# Binder Mutations at the Surface of a Bacteroidota N-Acetylglutamate Synthase

Target, N-acetylglutamate synthase (GNAT family, Bacteroidota): MHVKIQPYQEDHKDEIANLILDIQQREFHIAISLNDQPDLLDIRNFYRRGNGNFWCAISTEGEVIGTIALIDMGDGMGAIRKMFVREDWRGKDKNVASSLLYTLETWALNYGIKTLYLGTVDVLKAAQRFYNREGFVVVDAADLPASFPRMPVDTLFFKKDLFSTIL

Starting binder, an 87-residue minibinder: MLSEELKREFWKKFAEFKYEKLKEFLKKGEKNFAEKRNEIFEEFLKEFSKEKKVSEKEIELLRELYKEERPQFLRAFVEDLMEEFRD

Predicted starting complex, target first:
């Protein structure tokens, strides 16, 4: 059994939105609507700019069960966003998050994006452990490129130099 | 009127406060977290305002900031939270 990672296809738009809204609204009890999220209203144009992209993890039953996105920051740099995994597909034994990240990293290298950045919140320790395990290192906010799409809540930042890691 | 430093600290502290409240909520198995969102915000604002000794004018500006930027905040908050529960 395995999960298939593939680039975003427009006929999955509604299923992706429903996956993310279900996690937001049902699982985490957050009162946010689809109309509050312009990126989900137009995934293609939001994420497929330059060499950015969006991917889905597809179960053997054909269901969208995970997502990840790459924003092209220019100058060989990219930002990781929109990593979501359906509750029943989480865990190290299923490896969905790592597979999504691997696909994104492979794409990034093939298209000349050599450095990946992301932000998170310092109290979220499991997220930090995952990125450490995947070879990311902490970077000071003062050293972030000006092009990094910083979210207001993020206080801890990571980067990964793909050239040194992949070779 | 609001400094960028105060805004940044406001959102940072609110994210931390909301995350702790969500953890308590999930532990208890309650089903009304979304319905308590205004109560949670006002509790936070009271504590933040006291700690930072902000003026009454600044408190109202923070309420307006929250109303205006709440969707962007919530989107970012859940995206980071999802990463915490992914494994």
């Amino acid at each position: 059994m395995h999960v298939k990672i593939q680039p975003y296809q427009e006929d999955h738009k509604d299923e992706i939105a429903n996956l993310i809204l279900d996690i937001q609204q049902r699982e985490f009890h957050i009162a946010i609507s689809l109309n509050d999220q312009p990126d989900l209203l137009d995934i293609r144009n939001f994420y497929r700019r330059g060499n950015g992209n969006f991917w889905c993890a597809i179960s053997t039953e054909g269901e969208v069960i995970g997502t990840i996105a790459l924003i092209d920051m220019g100058d060989g740099m990219g930002a990781i966003r929109k990593m979501f995994v359906r509750e029943d597909w989480r865990g190290k034994d299923k490896n969905v998050a790592s597979s999504l990240l691997y696909t994104l990293e492979t794409w990034a290298l093939n298209y000349g994006i050599k450095t990946l950045y992301l932000g998170t919140v310092d109290v979220l320790k499991a997220a930090q452990r995952f990125y450490n395990r995947e070879g990311f290192v902490v970077v000071d906010a003062a050293d972030l490129p000006a092009s990094f799409p910083r979210m207001p809540v993020d206080t801890l930042f990571f980067k990964k130099d793909l050239f040194s890691t992949i070779l | 009127m609001l400094s960028e430093e105060l805004k940044r600290e406001f959102w940072k502290k609110f994210a931390e406060f909301k995350y702790e409240k969500l953890k308590e909520f999930l532990k208890k198995g309650e089903k009304n977290f979304a319905e308590k969102r205004n109560e949670i915000f006002e509790e936070f604002l009271k504590e933040f305002s006291k700690e930072k000794k902000v003026s009454e004018k600044e408190i109202e500006l923070l309420r307006e900031l929250y109303k205006e930027e709440r969707p962007q905040f919530l989107r970012a908050f859940v995206e980071d939270l999802m990463e915490e529960f992914r494994d």

## The site and the starting interface

Enzymes of this kind transfer an acetyl group from acetyl-CoA to glutamate. The structures were predicted, and every binding outcome below was computed from them; nothing was measured.

The target site combined greasy and charged surface. Ile23, Phe28 and Ile30 formed a hydrophobic area, Asp36, Asp39 and Lys82 supplied charge close by, and Val123, Leu124, Pro152 and Val153 lay on neighbouring loops. A further area held Met83, Val85, Ala97, Phe130 and Tyr131.

The binder met this surface mainly with its third helix, from Arg70 to Phe85, and the short tail after it. Its first helix covered the loops around Val123 and Pro152, and its second helix reached His29, Ile30 and Ala31. Each variant was compared with the reference, meaning the best design so far; the first reference was the starting binder.

## Variant Y19F

With Tyr19 changed to Phe, the binder's engagement with the target was predicted to be preserved, and the reference stayed as it was. Tyr19, on the first helix, packed against target Val123 and Leu124. Phe19 kept the contact with Leu124 but lost the one with Val123. The tyrosine hydroxyl had no recorded hydrogen bond to the target, which may be why removing it cost little.

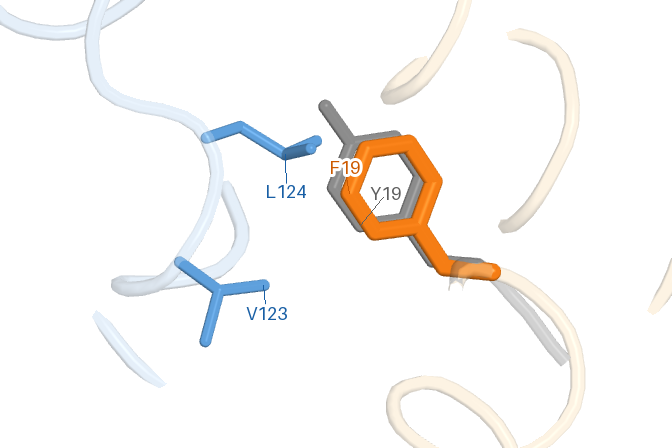
Close-up of Y19F, with the old side chain in gray, the new one in orange, and target residues Val123 and Leu124 in blue. These views use one predicted model apiece and draw its polar contacts as dashes; a bond that most other predictions lack is treated as absent in the text.

## Variant M82P

In the simulated complex, the M82P variant was predicted to bind far less favorably than the reference, which was kept. Met82 sat in the third helix and packed against target Ile23, Phe84, Val85 and Arg90. With Pro82, the binder could not be placed reliably on the target. Proline disrupts helices, so the mutation probably disturbed the segment that carried most of the interface.

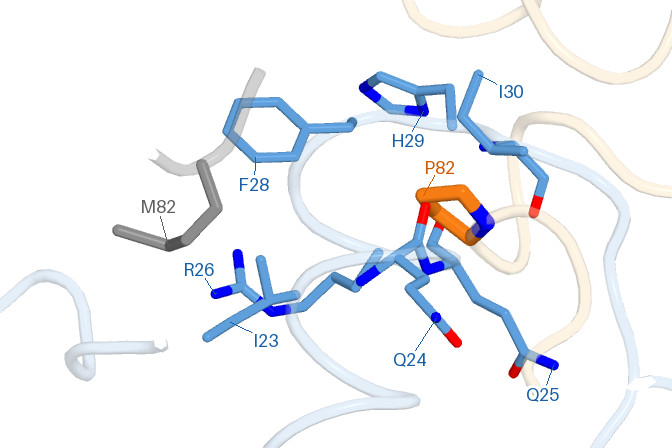
Close-up of M82P, the variant laid onto the earlier design's pose, with target residues including Ile23, Phe28 and Ile30.

## Variant P71D

The P71D variant was predicted to leave the binder much less able to bind the target, and the reference did not change. Pro71, near the start of the third helix, packed against target Asp36. No dependable placement was predicted for the Asp71 version. A likely reason is charge: the mutation set an acidic side chain beside an acidic target residue.

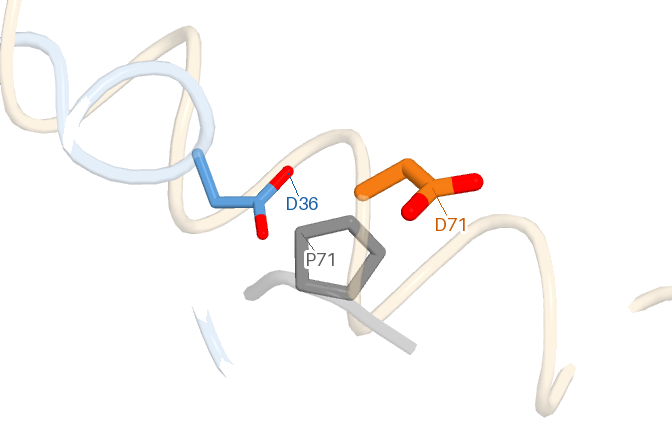
Close-up of P71D, the variant laid onto the earlier design's pose, with target residue Asp36.

## Variant W11I

For W11I, predicted binding deteriorated sharply versus the reference, so the mutation was dropped. Trp11, on the first helix, packed against target Pro152. The Ile11 variant gave no trustworthy arrangement of the two chains. Isoleucine is also hydrophobic, but it is smaller and lacks the broad aromatic face of tryptophan, which may have been what covered the proline.

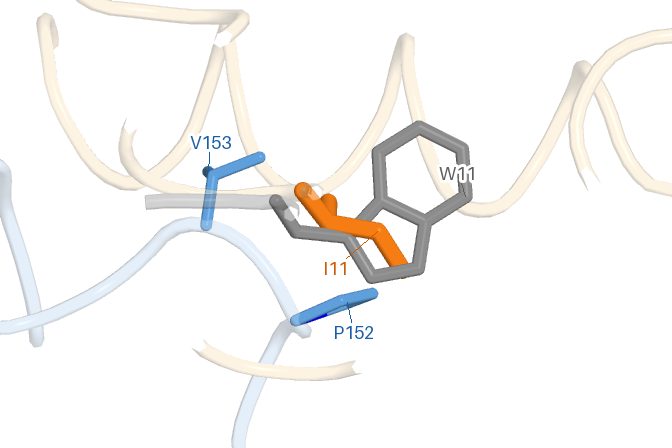
Close-up of W11I, the variant laid onto the earlier design's pose, with target residues Pro152 and Val153.

## Variant R37Q/R75L/D80F/M82P

This combination was expected to weaken the complex with the target, and the reference was retained. The binder shifted on the surface. Gln37 only grazed His29 and Ala31, where Arg37 had packed against Ala31. Leu75 packed against Ile32, Gln37 and Met151 but gave up the salt bridge of Arg75 with Asp39. Phe80 moved to Met83, Ala127 and Tyr131, and Pro82 touched only Ala126. Elsewhere, binder Glu83 lost its hydrogen bond to Tyr131, while Lys12 gained a salt bridge with Asp122. The helix-breaking proline may have contributed, but the four mutations cannot be separated here.

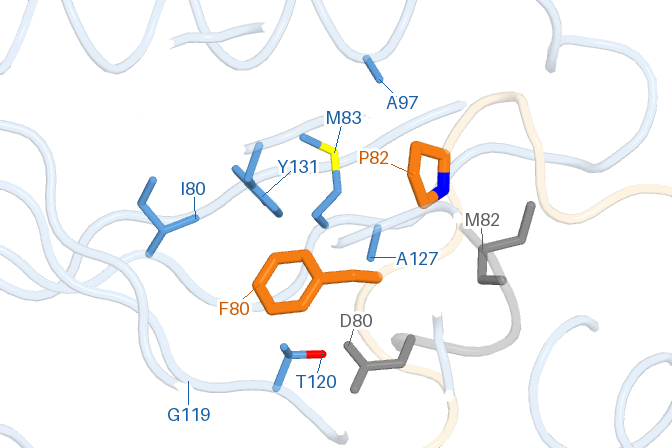
Close-up of D80F and M82P, the old binder laid onto the new pose, with target residues including Met83, Ala127 and Tyr131.

## Variant E83Q

Predicted affinity increased relative to the reference with E83Q, and this variant became the new reference. Glu83, late in the third helix, packed against target Tyr131 and hydrogen-bonded to it. Gln83 kept the hydrogen bond without the negative charge, which suggests that polarity mattered here more than charge. Around it, binder Arg75 gained a hydrogen bond to the backbone of Asp36, Glu79 packed against Met151 and Asp87 against Lys92, while Tyr19 lost its contact with Val123.

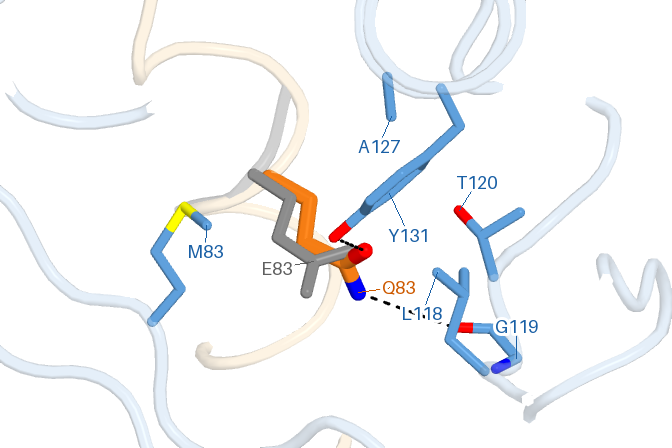
Close-up of E83Q, with target residues including Met83, Ala127 and Tyr131.

## Variant R75Y

If the binder took on R75Y, its engagement with the target was predicted to be severely impaired; the E83Q design remained the reference. Arg75, in the third helix, packed against target Ile32 and Gln37 and hydrogen-bonded to the backbone of Asp36, although it also lay near the like-charged Lys82. With Tyr75, the predicted complex lost its definition. The bulky ring may have been a poor replacement for a flexible polar chain.

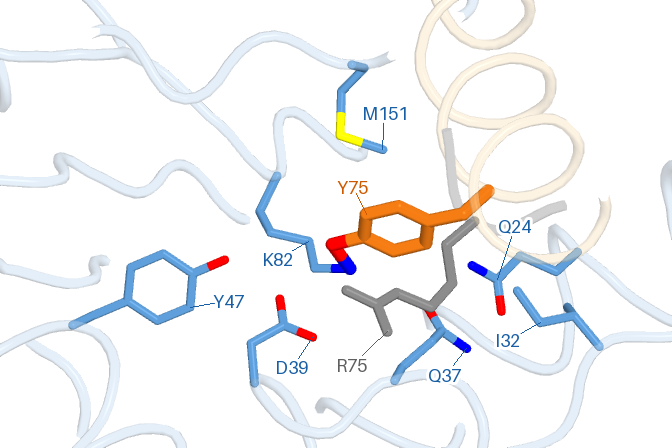
Close-up of R75Y, with target residues including Ile32, Gln37, Asp39 and Lys82.

## Variant K18E/K31L/R70N/R75H

In the modelled complex, this variant was predicted to bind far less favorably than the reference, which stayed in place. Lys18, Lys31 and Arg70 had made only marginal contacts, with target Ile30, His29 and Ala31 respectively. Arg75 was more engaged, through Ile32, Gln37 and the backbone of Asp36. None of the new side chains could be assigned a credible position. Replacing Arg75 with a ring may have hurt, but the combination does not show which mutation was responsible.

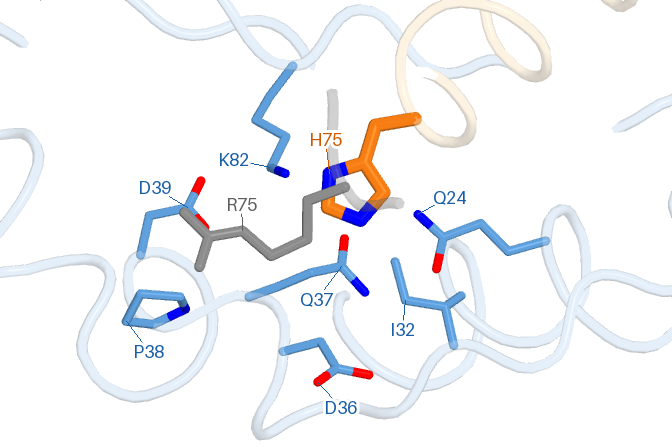
Close-up of R75H, with target residues including Ile32, Asp36, Gln37 and Lys82.

## Variant L22E/R75K/L81V/E84P

These mutations were predicted to leave the binder much less able to bind the target, and they were not carried forward. Leu22 had lightly touched target Phe28, and Leu81 had packed against the same residue. Glu84 had packed against Leu124 and Ala126, and its side chain had hydrogen-bonded to the backbone of Lys125, Ala126 and Ala127. No convincing complex was predicted after the changes. Pro84 could not have replaced those side-chain hydrogen bonds, a plausible contributor, though the effects of L22E, R75K and L81V remain unresolved.

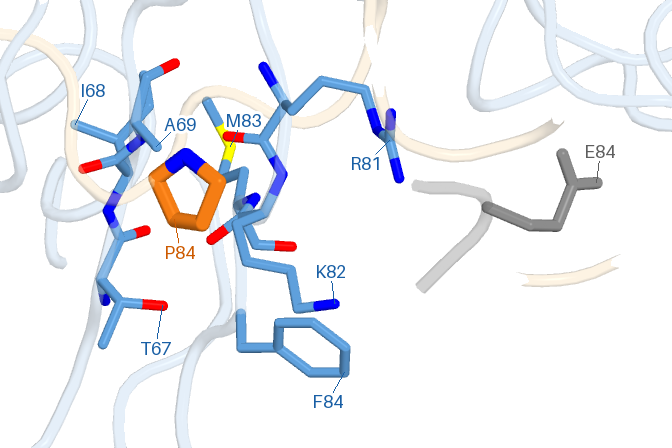
Close-up of E84P, the variant laid onto the earlier design's pose, with target residues including Arg81, Lys82 and Phe84.

## Variant F73M

With F73M, predicted binding deteriorated strongly versus the reference, which was left unchanged. Phe73, in the third helix, packed against target Val153, whereas Met73 made only glancing contact with it. Binder Tyr19 regained packing on Val123, and Arg75 exchanged its hydrogen bond to the Asp36 backbone for a salt bridge with Asp39. These gains did not offset the predicted loss. The aromatic ring probably covered the valine better than the flexible methionine chain did.

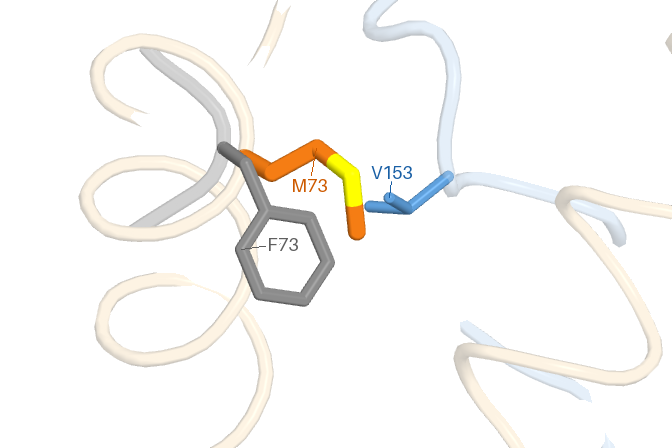
Close-up of F73M, with target residue Val153.

## Variant R70M/F77R/D80L/R86P

This variant was expected to weaken the complex with the target greatly, and the reference was kept. Arg70 had been peripheral, but Phe77 packed against target Ile30 and Asp80 against Val121. Arg86, in the tail, packed against Met83, Ala97, Phe130 and Tyr131 and hydrogen-bonded to Tyr131 and to the backbone of Ala127. The mutated binder had no clear predicted docking position. Putting a charged arginine against Ile30 may have been harmful, but the fault cannot be assigned to one mutation.

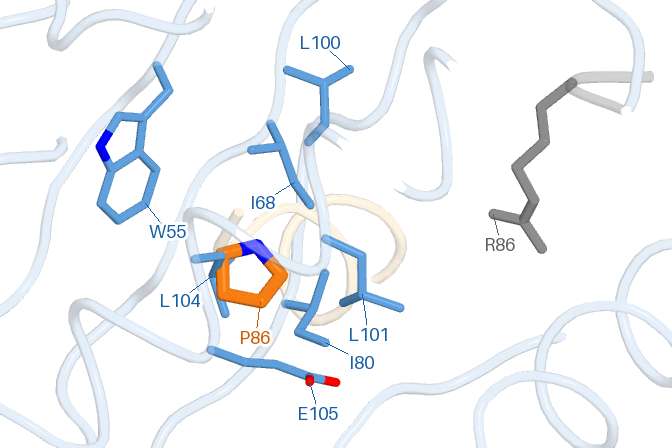
Close-up of R86P, the variant laid onto the earlier design's pose, with target residues including Trp55, Ile68 and Leu101.

## Variant D80Y

The predicted affinity of D80Y matched that of the reference, and the mutation was not adopted at this stage. Asp80, in the third helix, packed against target Val121 and lay close to the like-charged Asp154. Tyr80 packed more widely, against Gly119, Thr120, Val121, Val153 and Asp154, and its side chain hydrogen-bonded to Asp154 and to the backbone of Gly119. Binder Trp11 also gained packing on Pro152, while Glu79 lost Met151. The contacts do not explain why this richer local interface brought no predicted gain.

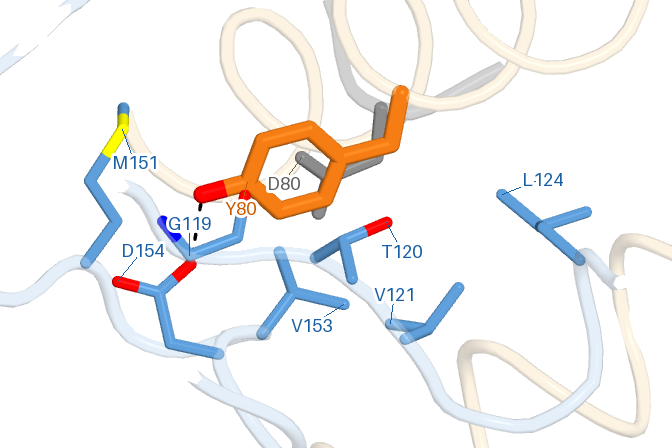
Close-up of D80Y, with target residues including Gly119, Val121, Val153 and Asp154.

## Variant R37M

With R37M, the binder's engagement with the target was predicted to be impaired, and the reference stood. Arg37, on the second helix, had made a slight contact with target Ala31; Met37 made no stable one. Other changes were scattered: Lys31 of the binder formed a salt bridge with target Glu27, but Lys12 lost Thr155, Tyr19 lost Leu124 and Phe33 lost His29. Those losses fit the weaker prediction, though how a change at position 37 caused them is unclear.

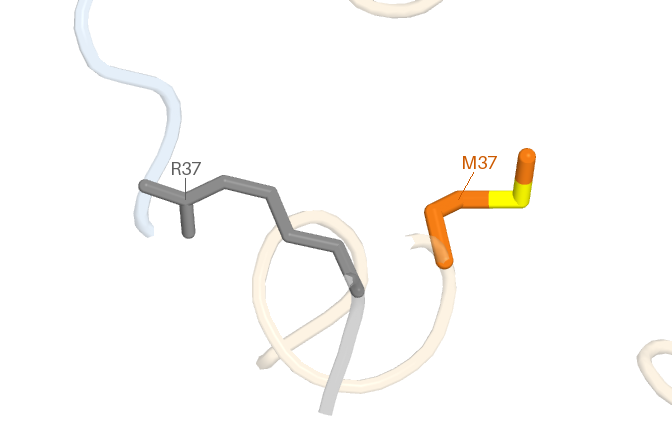
Close-up of R37M, the old binder laid onto the new pose, with no target residue close enough to be drawn.

## Variant R86L

In the modelled complex, the R86L variant was predicted to bind far more favorably than the reference, and it became the new reference. Arg86 had packed against target Met83, Ala97, Phe130 and Tyr131, with side-chain hydrogen bonds to Tyr131 and the backbone of Ala127. Leu86 gave up those hydrogen bonds and packed against Met83, Val85, Ala97 and Phe130, while its backbone hydrogen-bonded to that of Gly91. An uncharged, greasy side chain probably suited this largely hydrophobic surface better.

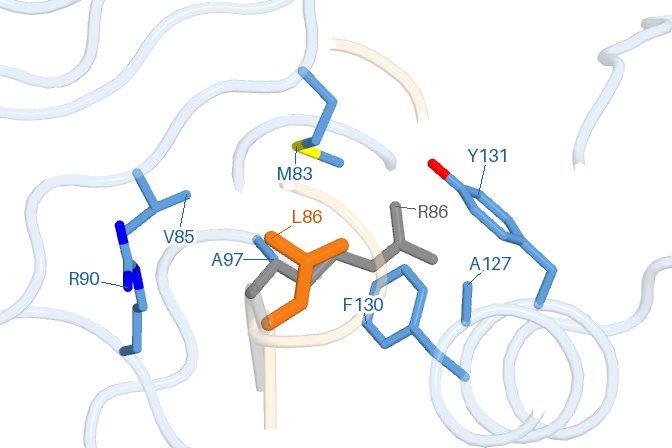
Close-up of R86L, with target residues including Met83, Val85, Ala97 and Phe130.

## Variant A15F/R75Q/D80Y/D87F

This combination was predicted to leave the binder better able to bind the target, and it replaced the reference. Ala15 had packed against target Val153; Phe15 instead covered Val121, Val123 and Leu124. Gln75 kept packing on Gln37 and hydrogen-bonded to the backbone of Asp36. Tyr80 made the same contacts as in the single D80Y variant. Asp87 gave up a salt bridge with Arg133, but Phe87 packed against Lys92, Phe130 and Arg133. Added hydrophobic and aromatic surface may account for the gain, although the share of each mutation is unknown.

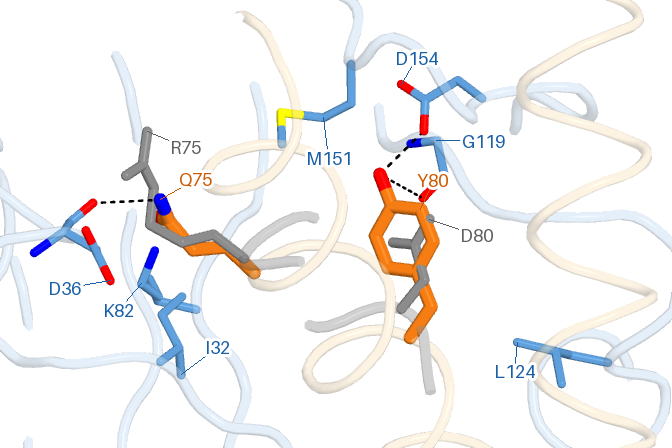
Close-up of D80Y and R75Q, with target residues including Asp36, Lys82, Gly119 and Asp154.

## The final design

The overall best was this last variant, which also carried E83Q and R86L. It was predicted to bind far better than the starting binder.

Final binder: MLSEELKREFWKKFFEFKYEKLKEFLKKGEKNFAEKRNEIFEEFLKEFSKEKKVSEKEIELLRELYKEERPQFLQAFVEYLMQEFLF

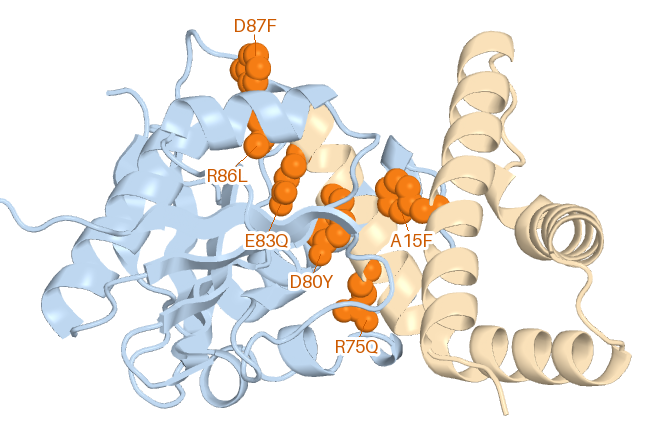
The whole final complex, with the target in pale blue, the binder in pale orange, and the side chains that differ from the start as orange spheres.

## What this target wants from a binder

The predictions favor a continuous third helix with hydrophobic residues facing the target. Phe73 is best kept aromatic against Val153, and Met82 should not become proline. Phe77 and Leu81 serve Ile30 and Phe28, but their replacements were tested only in combinations. The same caution applies to Glu84, whose side chain holds the backbone from Lys125 to Ala127.

On the first helix, a broad aromatic residue at position 11 is favored over isoleucine for covering Pro152. Position 19 tolerates either tyrosine or phenylalanine. Phenylalanine at position 15 reaches the Val121 to Leu124 surface, with support only from a combination.

Polar positions need more selective treatment. Position 83 favors a neutral side chain that can hydrogen-bond to Tyr131. At position 75, tyrosine alone was strongly disfavored, while glutamine appeared in a favorable combination; leucine, histidine and lysine appeared only in unfavorable ones. Tyrosine at position 80 is acceptable, but its contacts alone did not predict a gain. Arginine at position 37 is favored over methionine, for reasons that remain unclear.

In the tail, leucine at position 86 is strongly favored against Met83, Val85, Ala97 and Phe130. Phenylalanine at position 87 may extend that surface, though it was not tested alone. The clearest things to avoid are an acidic residue at position 71, beside Asp36, and proline within the third helix.